Student: How can a binder cover a patch of proline, methionine and isoleucine side chains while also satisfying the charged groups around it? That is the problem at this site on 5-carboxymethyl-2-hydroxymuconate isomerase from Micromonosporaceae.

Target: MPQIVVSYSADLEAHLDRAGFARKLHESASPMINAKLQDFKTRFLPIGEYVIGTGEESDRLLHVDFGLLDGRTEEIRERVGELVLELLRESLAEDAPPPVHITVEVREMHRGSFRKHITG

Starting minibinder: GFERQFRSLIDRFIENNARKARAERMESPAERAAEEARLEAELRGLLVEVQRLQRQIRAEGNEKGLKELRFLEGMMRDALADD

Modelled complex:
């Protein structure tokens, strides 16, 4: 049940292929973590107001929180982090105004308390 | 050594998962069932290899490696149960 959150400086929106990123991520990560494609949920949060460092520069951020249920190896979590970073770099247009601070965290979700229901 | 064997097991597990996903898209039910059976047999073999590696490193005091193998074993068992 991967829960993926992409937070990005709002003015990167025209420079970030969000749909392509999510599709490639879901397809590539599915066999790595043994999760079905339909279980991946990626959301995009444009951030209008943020501060990096001193706040005196026009730096931008692009951060992914990749949440997955616990029970995977450290090696697989590390490979997921590497995959996400590579796909972010590929999905950000070359003309995006630099610098963009690209970061990734892979976070374990507690399996025993996770609940899911799909309506309909 | 251990780390090379461990990474090899993970590579083969991931490939097995990828082939399983592709098999679900086969048009022929007979071909799909045959491929799924081969992939299940391969995965059970990988699980045996994990258990063998656990025994090999237990005497070496490699507690981190044992912990990682337990997680990998769990992932493989979960994958088998989904079939």
């Amino acid at each position: 049940m991967p829960q993926i959150v992409v937070s990005y400086s709002a003015d990167l929106e025209a420079h970030l292929d969000r749909a392509g990123f999510a599709r490639k991520l879901h397809e590539s990560a599915s066999p790595m973590i043994n999760a079905k494609l339909q279980d991946f949920k990626t959301r995009f949060l444009p951030i209008g107001e943020y501060v990096i460092g001193t706040g005196e520069e026009s730096d931008r951020l692009l951060h992914v929180d990749f949440g997955l249920l616990d029970g995977r190896t450290e090696e697989i979590r590390e490979r997921v982090g590497e995959l996400v970073l590579e796909l972010l770099r590929e999905s950000l247009a070359e003309d995006a105004p630099p610098p963009v601070h690209i970061t990734v965290e892979v976070r374990e979700m507690h399996r025993g308390s996770f609940r899911k229901h799909i309506t309909g | 050594g251990f780390e090379r064997q461990f990474r090899s097991l993970i590579d083969r597990f991931i490939e097995n998962n990828a082939r399983k996903a592709r098999a679900e898209r086969m048009e022929s039910p007979a071909e799909r069932a045959a491929e799924e059976a081969r992939l299940e047999a391969e995965l059970r073999g990988l699980l045996v290899e994990v258990q063998r590696l656990q025994r090999q490193i237990r005497a070496e005091g490699n507690e981190k490696g044992l912990k990682e193998l337990r997680f990998l074993e769990g992932m493989m068992r979960d994958a088998l149960a989904d079939d």

Tutor: The binder approaches it with helices 1 and 3. All structures and binding effects here are computed, not measured. Each trial edits the binder and is compared with the baseline, the best design so far.

Student: The first trial combines Arg7 to Lys, Lys67 to Arg and Met75 to Glu. Arg7 forms a salt bridge with target Glu75, Lys67 has no steady contact, and Met75 packs against target Ile33, Arg72 and Ile76.

Tutor: The modelled interaction gets weaker. Lys7 keeps only packing, while the binder's new glutamate pairs with target Arg72 but leaves both isoleucines. That charge pair may not repay the lost hydrophobic contact.

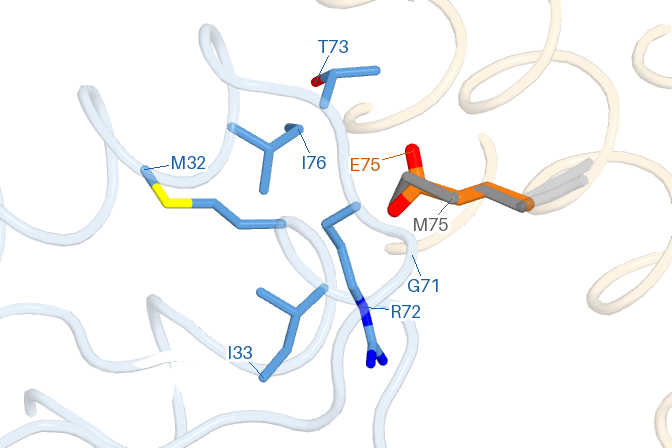
Met75 to Glu near target Ile33, Arg72 and Ile76, with the old side chain gray, the new orange and the target blue. Here and below, any dashes link polar atoms that lie close in one sampled model; the discussion ignores those that don't recur across predictions.

Student: What about Asp11 to Ser with Asn17 to Phe? Asp11 pairs with target Arg79. Asn17 lies against target Pro31 and Asn34, hydrogen bonding to the proline's backbone.

Tutor: This is predicted to impair binding severely, and no reliable pose emerges. Neither replacement can reproduce the original polar bond, so either could be responsible.

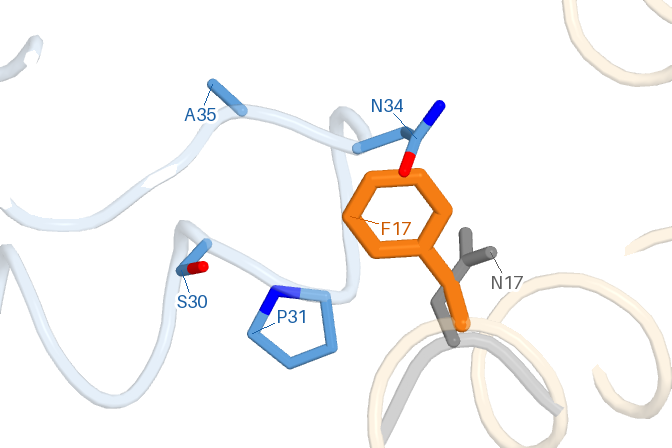
Asn17 to Phe, overlaid on the baseline pose, near target Pro31 and Asn34.

Student: Next come Ile10 to Ser and Asp82 to Asn. Ile10 rests on target Glu75 and Ile76, while Asp82 grazes target Asn34.

Tutor: The variant is predicted to bind far more weakly, with its placement uncertain. I suspect serine is too small and polar to replace Ile10's packing.

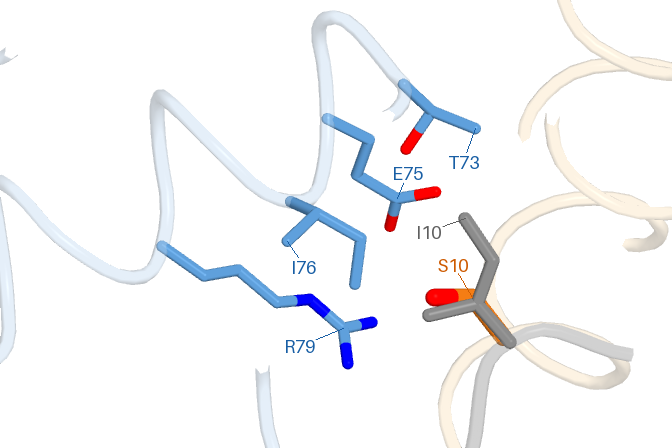
Ile10 to Ser near target Glu75 and Ile76.

Student: And Lys20 to Arg with Ala21 to Asn? Neither helix 1 residue has a steady target contact.

Tutor: The pair is predicted to improve binding and joins the baseline. Asn21 hydrogen bonds to target Ser30, and Arg20 brushes target Asn34. Reaching unused polar partners probably extends the interface.

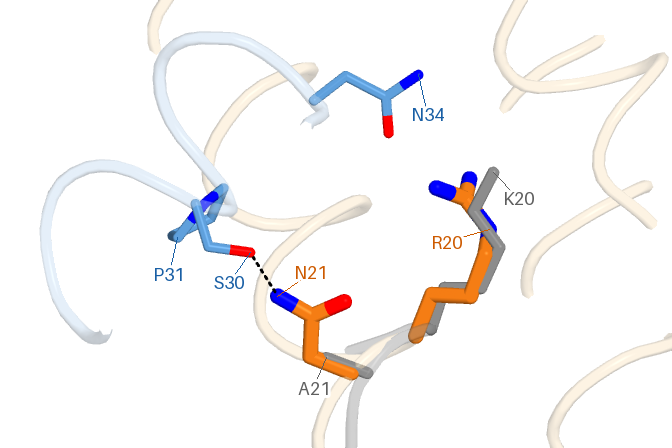
Ala21 to Asn and Lys20 to Arg near target Ser30 and Asn34.

Student: Now take Ile14 to Met, Asn17 to Arg and Glu68 to Asn. Ile14 covers target Pro31 and Met32, and Asn17 bonds to Pro31. Glu68 packs against target Thr73 and Glu74, bonding to the latter's backbone despite their like charges.

Tutor: The modelled interaction gets much weaker. Met14 keeps target Met32 but trades Pro31 for Ile76 and Arg79. Arg17 retains only packing, and Asn68 hardly reaches the target. Losing both backbone hydrogen bonds is a plausible cause.

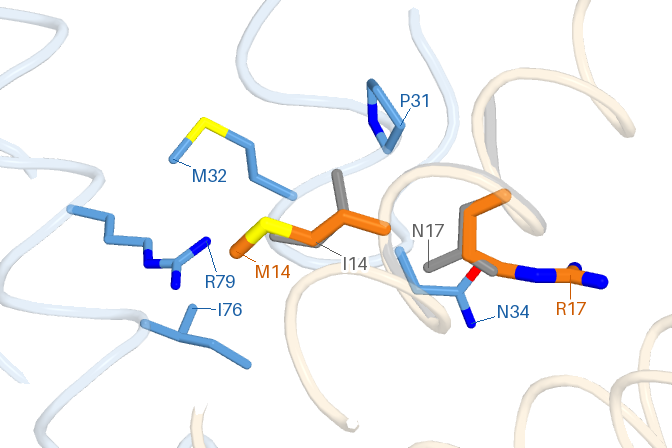
Ile14 to Met and Asn17 to Arg near target Pro31, Met32 and Asn34.

Student: What do Ala30 to Arg and Glu36 to Lys do? Both sit on helix 2 without steady target contacts.

Tutor: Predicted binding is about the same, so the baseline stays. Neither new residue engages the target. Elsewhere, Arg20 gains a hydrogen bond to target Asn34, and Glu24 loses its salt bridge to target Lys36.

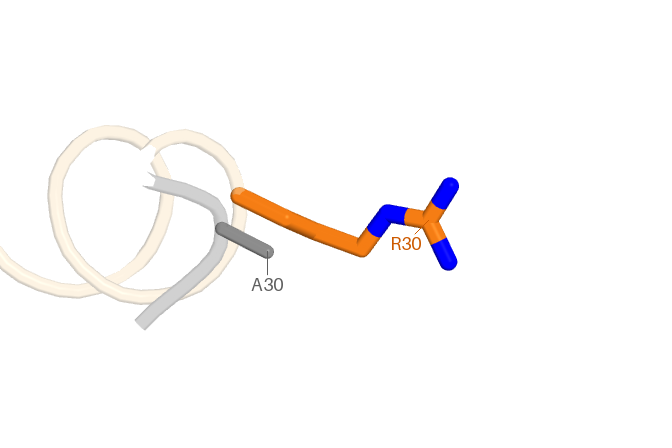
Ala30 to Arg, with no target residue close enough to draw.

Student: Consider Ile14 to Leu, Arg20 to Gln and Glu68 to Asp. The old residues meet target Pro31 and Met32, Asn34 lightly, and Thr73 and Glu74, respectively.

Tutor: The set is computed to be strongly unfavorable and gives no dependable pose. Leucine branches differently and aspartate is shorter, so exact shape and reach may matter.

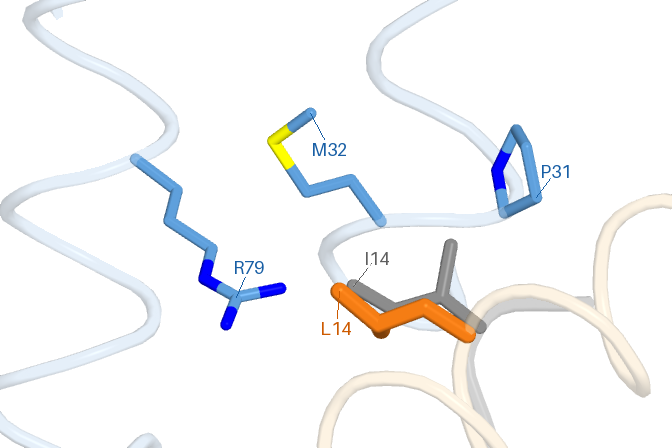
Ile14 to Leu near target Pro31 and Met32.

Student: How about Arg7 to Lys, Gln56 to Glu and Phe71 to Leu? In this baseline Arg7 only skims target Glu75 and Arg79. Gln56 has no steady contact, and Phe71 lies on the target loop of Gly71, Arg72 and Thr73.

Tutor: This design is predicted to bind more tightly and becomes the baseline. Lys7 packs against target Glu75, Leu71 keeps all three loop contacts, and Glu56 makes none. The aromatic ring seems dispensable, but the contacts don't identify the source of the gain.

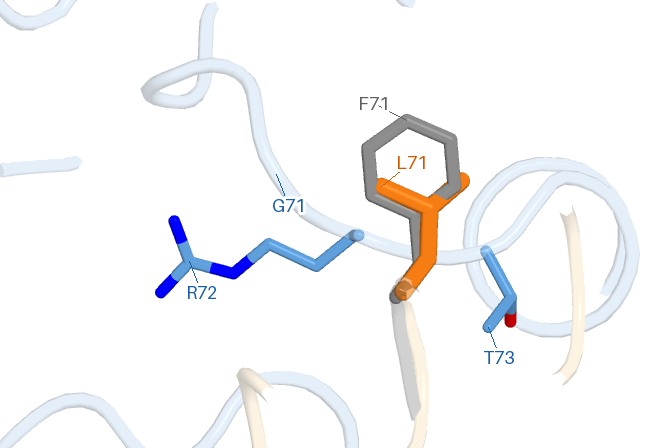
Phe71 to Leu near target Gly71, Arg72 and Thr73.

Student: Then Leu71 to Gly with Asp78 to Glu? Leu71 covers that loop, and Asp78 just reaches target Asn34.

Tutor: These edits are predicted to diminish binding. The glycine scarcely contacts the loop, a loss that apparently outweighs Glu78's new salt bridge to target Arg111 and several gains elsewhere.

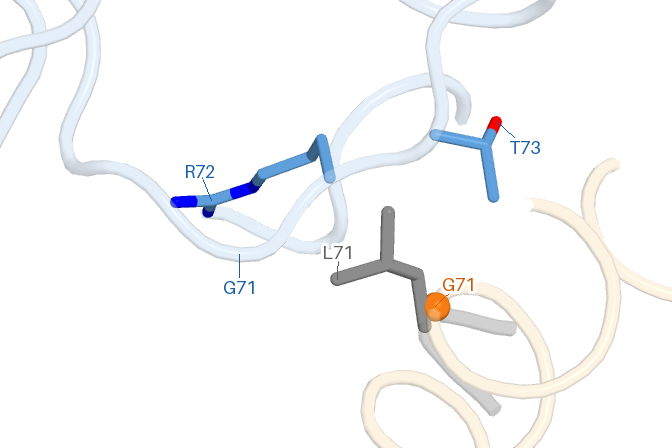
Leu71 to Gly near target Gly71, Arg72 and Thr73.

Student: Suppose Arg4 to Glu, at a position without steady contact, accompanies Leu71 to Lys on the loop.

Tutor: The modelled interaction is essentially unchanged, and neither edit is kept. Lys71 packs against target Arg72 and Thr73 despite the nearby positive charge of target Arg77. Its carbon chain may stand in for leucine.

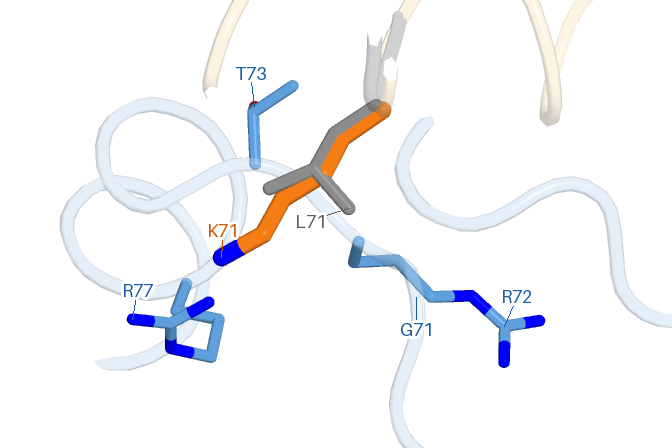
Leu71 to Lys near target Arg72, Thr73 and Arg77.

Student: What of Phe6 to Gln, Lys7 to Arg and Asn21 to Asp? Phe6 touches target Thr73, Lys7 touches target Glu75, and Asn21 bonds to target Ser30.

Tutor: Binding is predicted to be far weaker, with no trustworthy pose. Arg7 served in earlier baselines, so losing the ring or turning Asn21 into an acid seems the likelier cause.

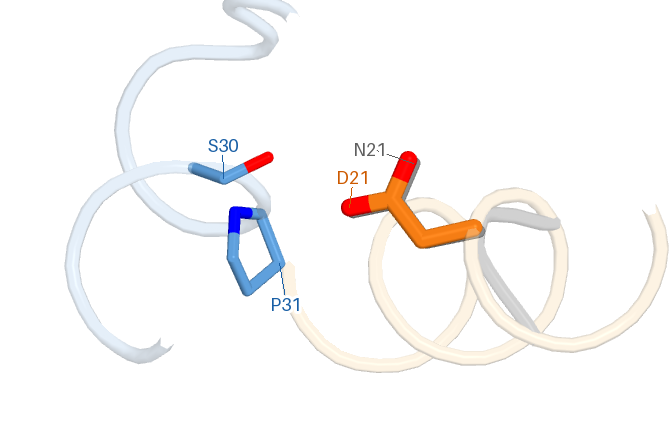
Asn21 to Asp, overlaid on the baseline pose, near target Ser30 and Pro31.

Student: Another trial has Lys7 to Glu, Asp11 to Tyr and Asn17 to Met. Their present target partners are Glu75, Arg79, and Pro31 with Asn34.

Tutor: Together they are predicted to diminish binding sharply. Glu7 faces a like charge in target Glu75, Tyr11 loses the salt bridge, and Met17 packs without the hydrogen bond. All three could contribute.

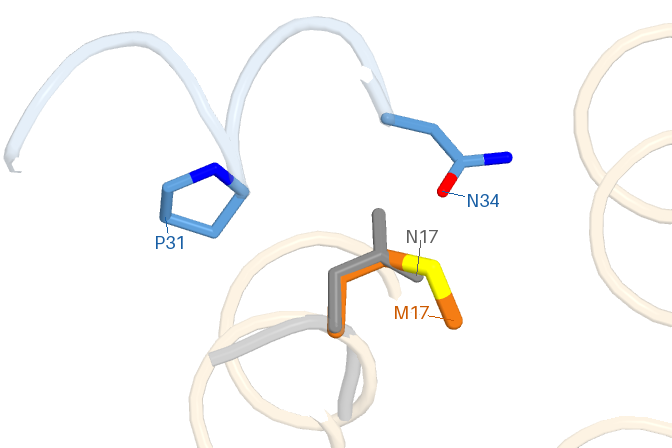
Asn17 to Met near target Pro31 and Asn34.

Student: And Ile14 to Asp with Leu71 to Thr? Ile14 sits on target Pro31 and Met32, and Leu71 on the loop.

Tutor: That is computed to be highly unfavorable, leaving the pose unresolved. Aspartate would put a charge against nonpolar side chains, and threonine may be too short to cover the loop.

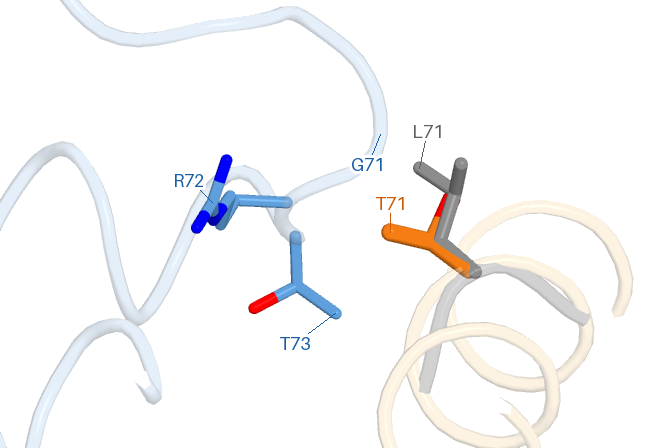
Leu71 to Thr, overlaid on the baseline pose, near target Gly71, Arg72 and Thr73.

Student: Take Asn17 to Gln and Met75 to Trp. Asn17 bonds to target Pro31, and Met75 contacts target Ile33, Arg72 and Ile76.

Tutor: The modelled interaction gets far weaker. Gln17 keeps the amide yet loses the hydrogen bond, perhaps because it is too long. Trp75 trades target Ile76 for Asn34, and its bulk may explain why Leu71 leaves target Arg72.

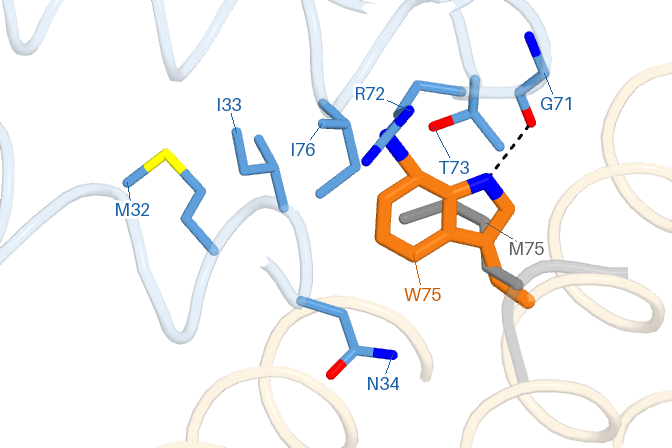
Met75 to Trp near target Ile33, Asn34, Arg72 and Ile76.

Student: What happens with Phe6 to Tyr and Lys7 to Tyr, which currently touch target Thr73 and Glu75, respectively?

Tutor: Predicted binding holds about level, so the baseline stands. Both tyrosines lean on target Glu75, suggesting that packing can suffice there without a positive charge.

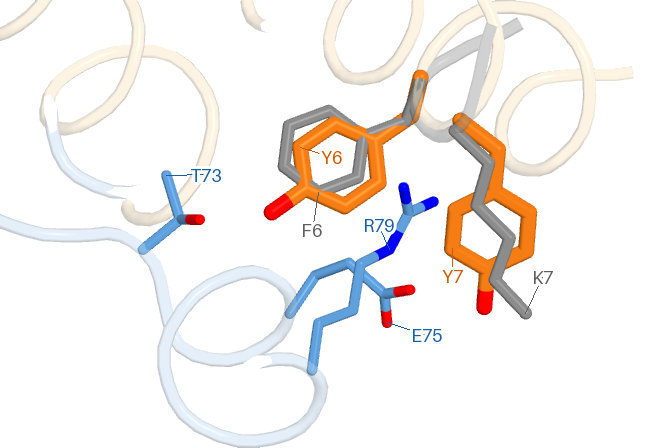
Phe6 to Tyr and Lys7 to Tyr near target Thr73 and Glu75.

Student: And Leu71 to Arg with Leu72 to Lys? Leu71 covers the loop, while Leu72 grazes target Thr73.

Tutor: The pair is predicted to impair binding greatly, and no convincing pose forms. Since Lys71 is tolerated, one positive charge is an unlikely explanation. Arginine's shape, the second charge or the loss of Leu72 could be responsible.

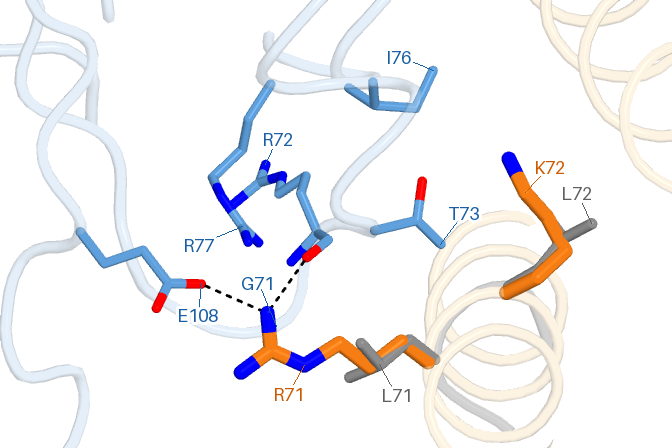
Leu71 to Arg and Leu72 to Lys near target Arg72, Thr73 and Arg77.

Student: Next are Leu71 to Asp, Asp78 to Gln and Ala79 to Tyr. Leu71 lies on the loop, and the other two brush target Asn34.

Tutor: This variant is predicted to bind more weakly. Asp71 packs only against target Thr73, while Gln78 and Tyr79 make glancing contacts. Reduced loop coverage again seems a likely cost.

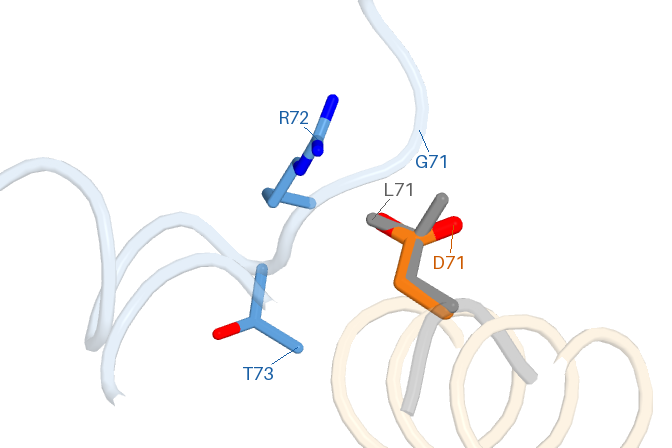
Leu71 to Asp near target Gly71, Arg72 and Thr73.

Student: How about Asn17 to Asp with Ala79 to His? Asn17 bonds to target Pro31, and Ala79 skims target Asn34.

Tutor: The modelled interaction gets much weaker, and the pose changes. His79 takes over the bond to target Pro31's backbone, while Asp17 merely packs there. Aspartate presumably lacks the donor that the backbone carbonyl needs.

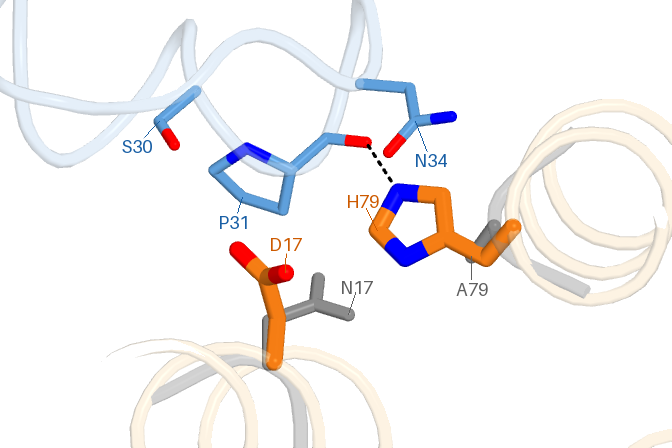
Asn17 to Asp and Ala79 to His near target Pro31 and Asn34, with the old binder overlaid on the new pose.

Student: What about Phe6 to Leu, Ile10 to Leu and Glu24 to Gln? Phe6 touches target Thr73, Ile10 touches target Glu75 and Ile76, and Glu24 pairs with target Lys36.

Tutor: The combination is computed to be unfavorable. Leu10 keeps its partners, but Leu6 and Gln24 lose theirs, which probably explains the decline.

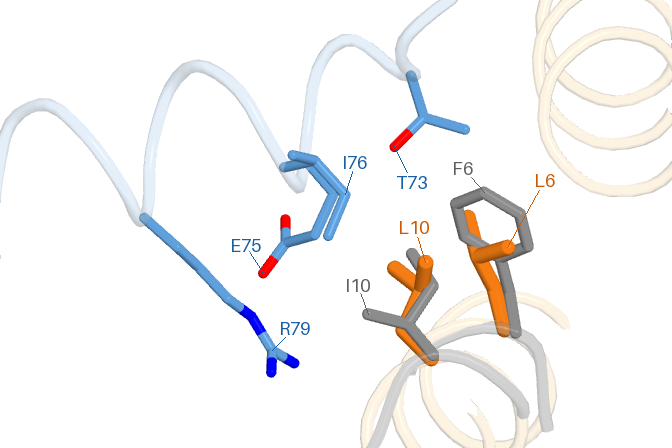
Ile10 to Leu and Phe6 to Leu near target Thr73, Glu75 and Ile76.

Student: Which design is best overall?

Tutor: The one carrying Arg7 to Lys, Lys20 to Arg, Ala21 to Asn, Gln56 to Glu and Phe71 to Leu. It is predicted to bind far more tightly than the start, with a confidently modelled interface.

Final binder: GFERQFKSLIDRFIENNARRNRAERMESPAERAAEEARLEAELRGLLVEVQRLQREIRAEGNEKGLKELRLLEGMMRDALADD

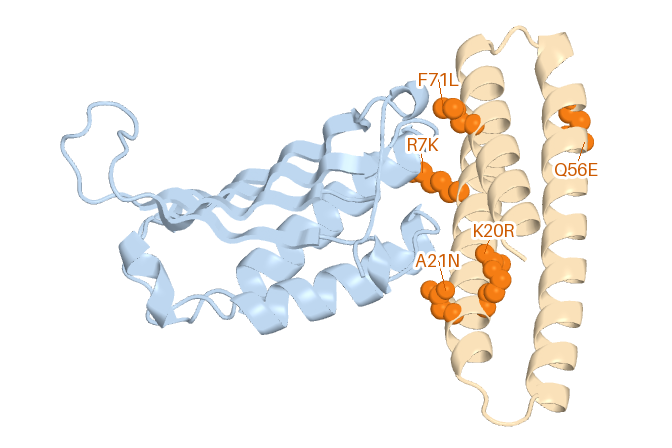
The whole final complex, target pale blue and binder pale orange, with side chains that differ from the start as orange spheres.

Student: So what does this target want from a binder?

Tutor: The predictions favor a nonpolar center, with Ile10, Ile14 and Met75 covering target Pro31, Met32, Ile33 and Ile76. Binder position 71 suits a side chain such as leucine that spans the loop, and position 6 suits an aromatic ring.

Around that center, they favor Asn17 and Glu68 bonding to the target backbone, Arg20 and Asn21 reaching target Asn34 and Ser30, and Asp11 and Glu24 pairing with target Arg79 and Lys36. Every variant replacing Asn17 or Ile14 has much weaker predicted binding, though edits always come in groups, so individual roles remain inferences.

They argue against small or acidic residues in the center, tryptophan at binder position 75, short side chains on the loop, and an acid facing target Glu75.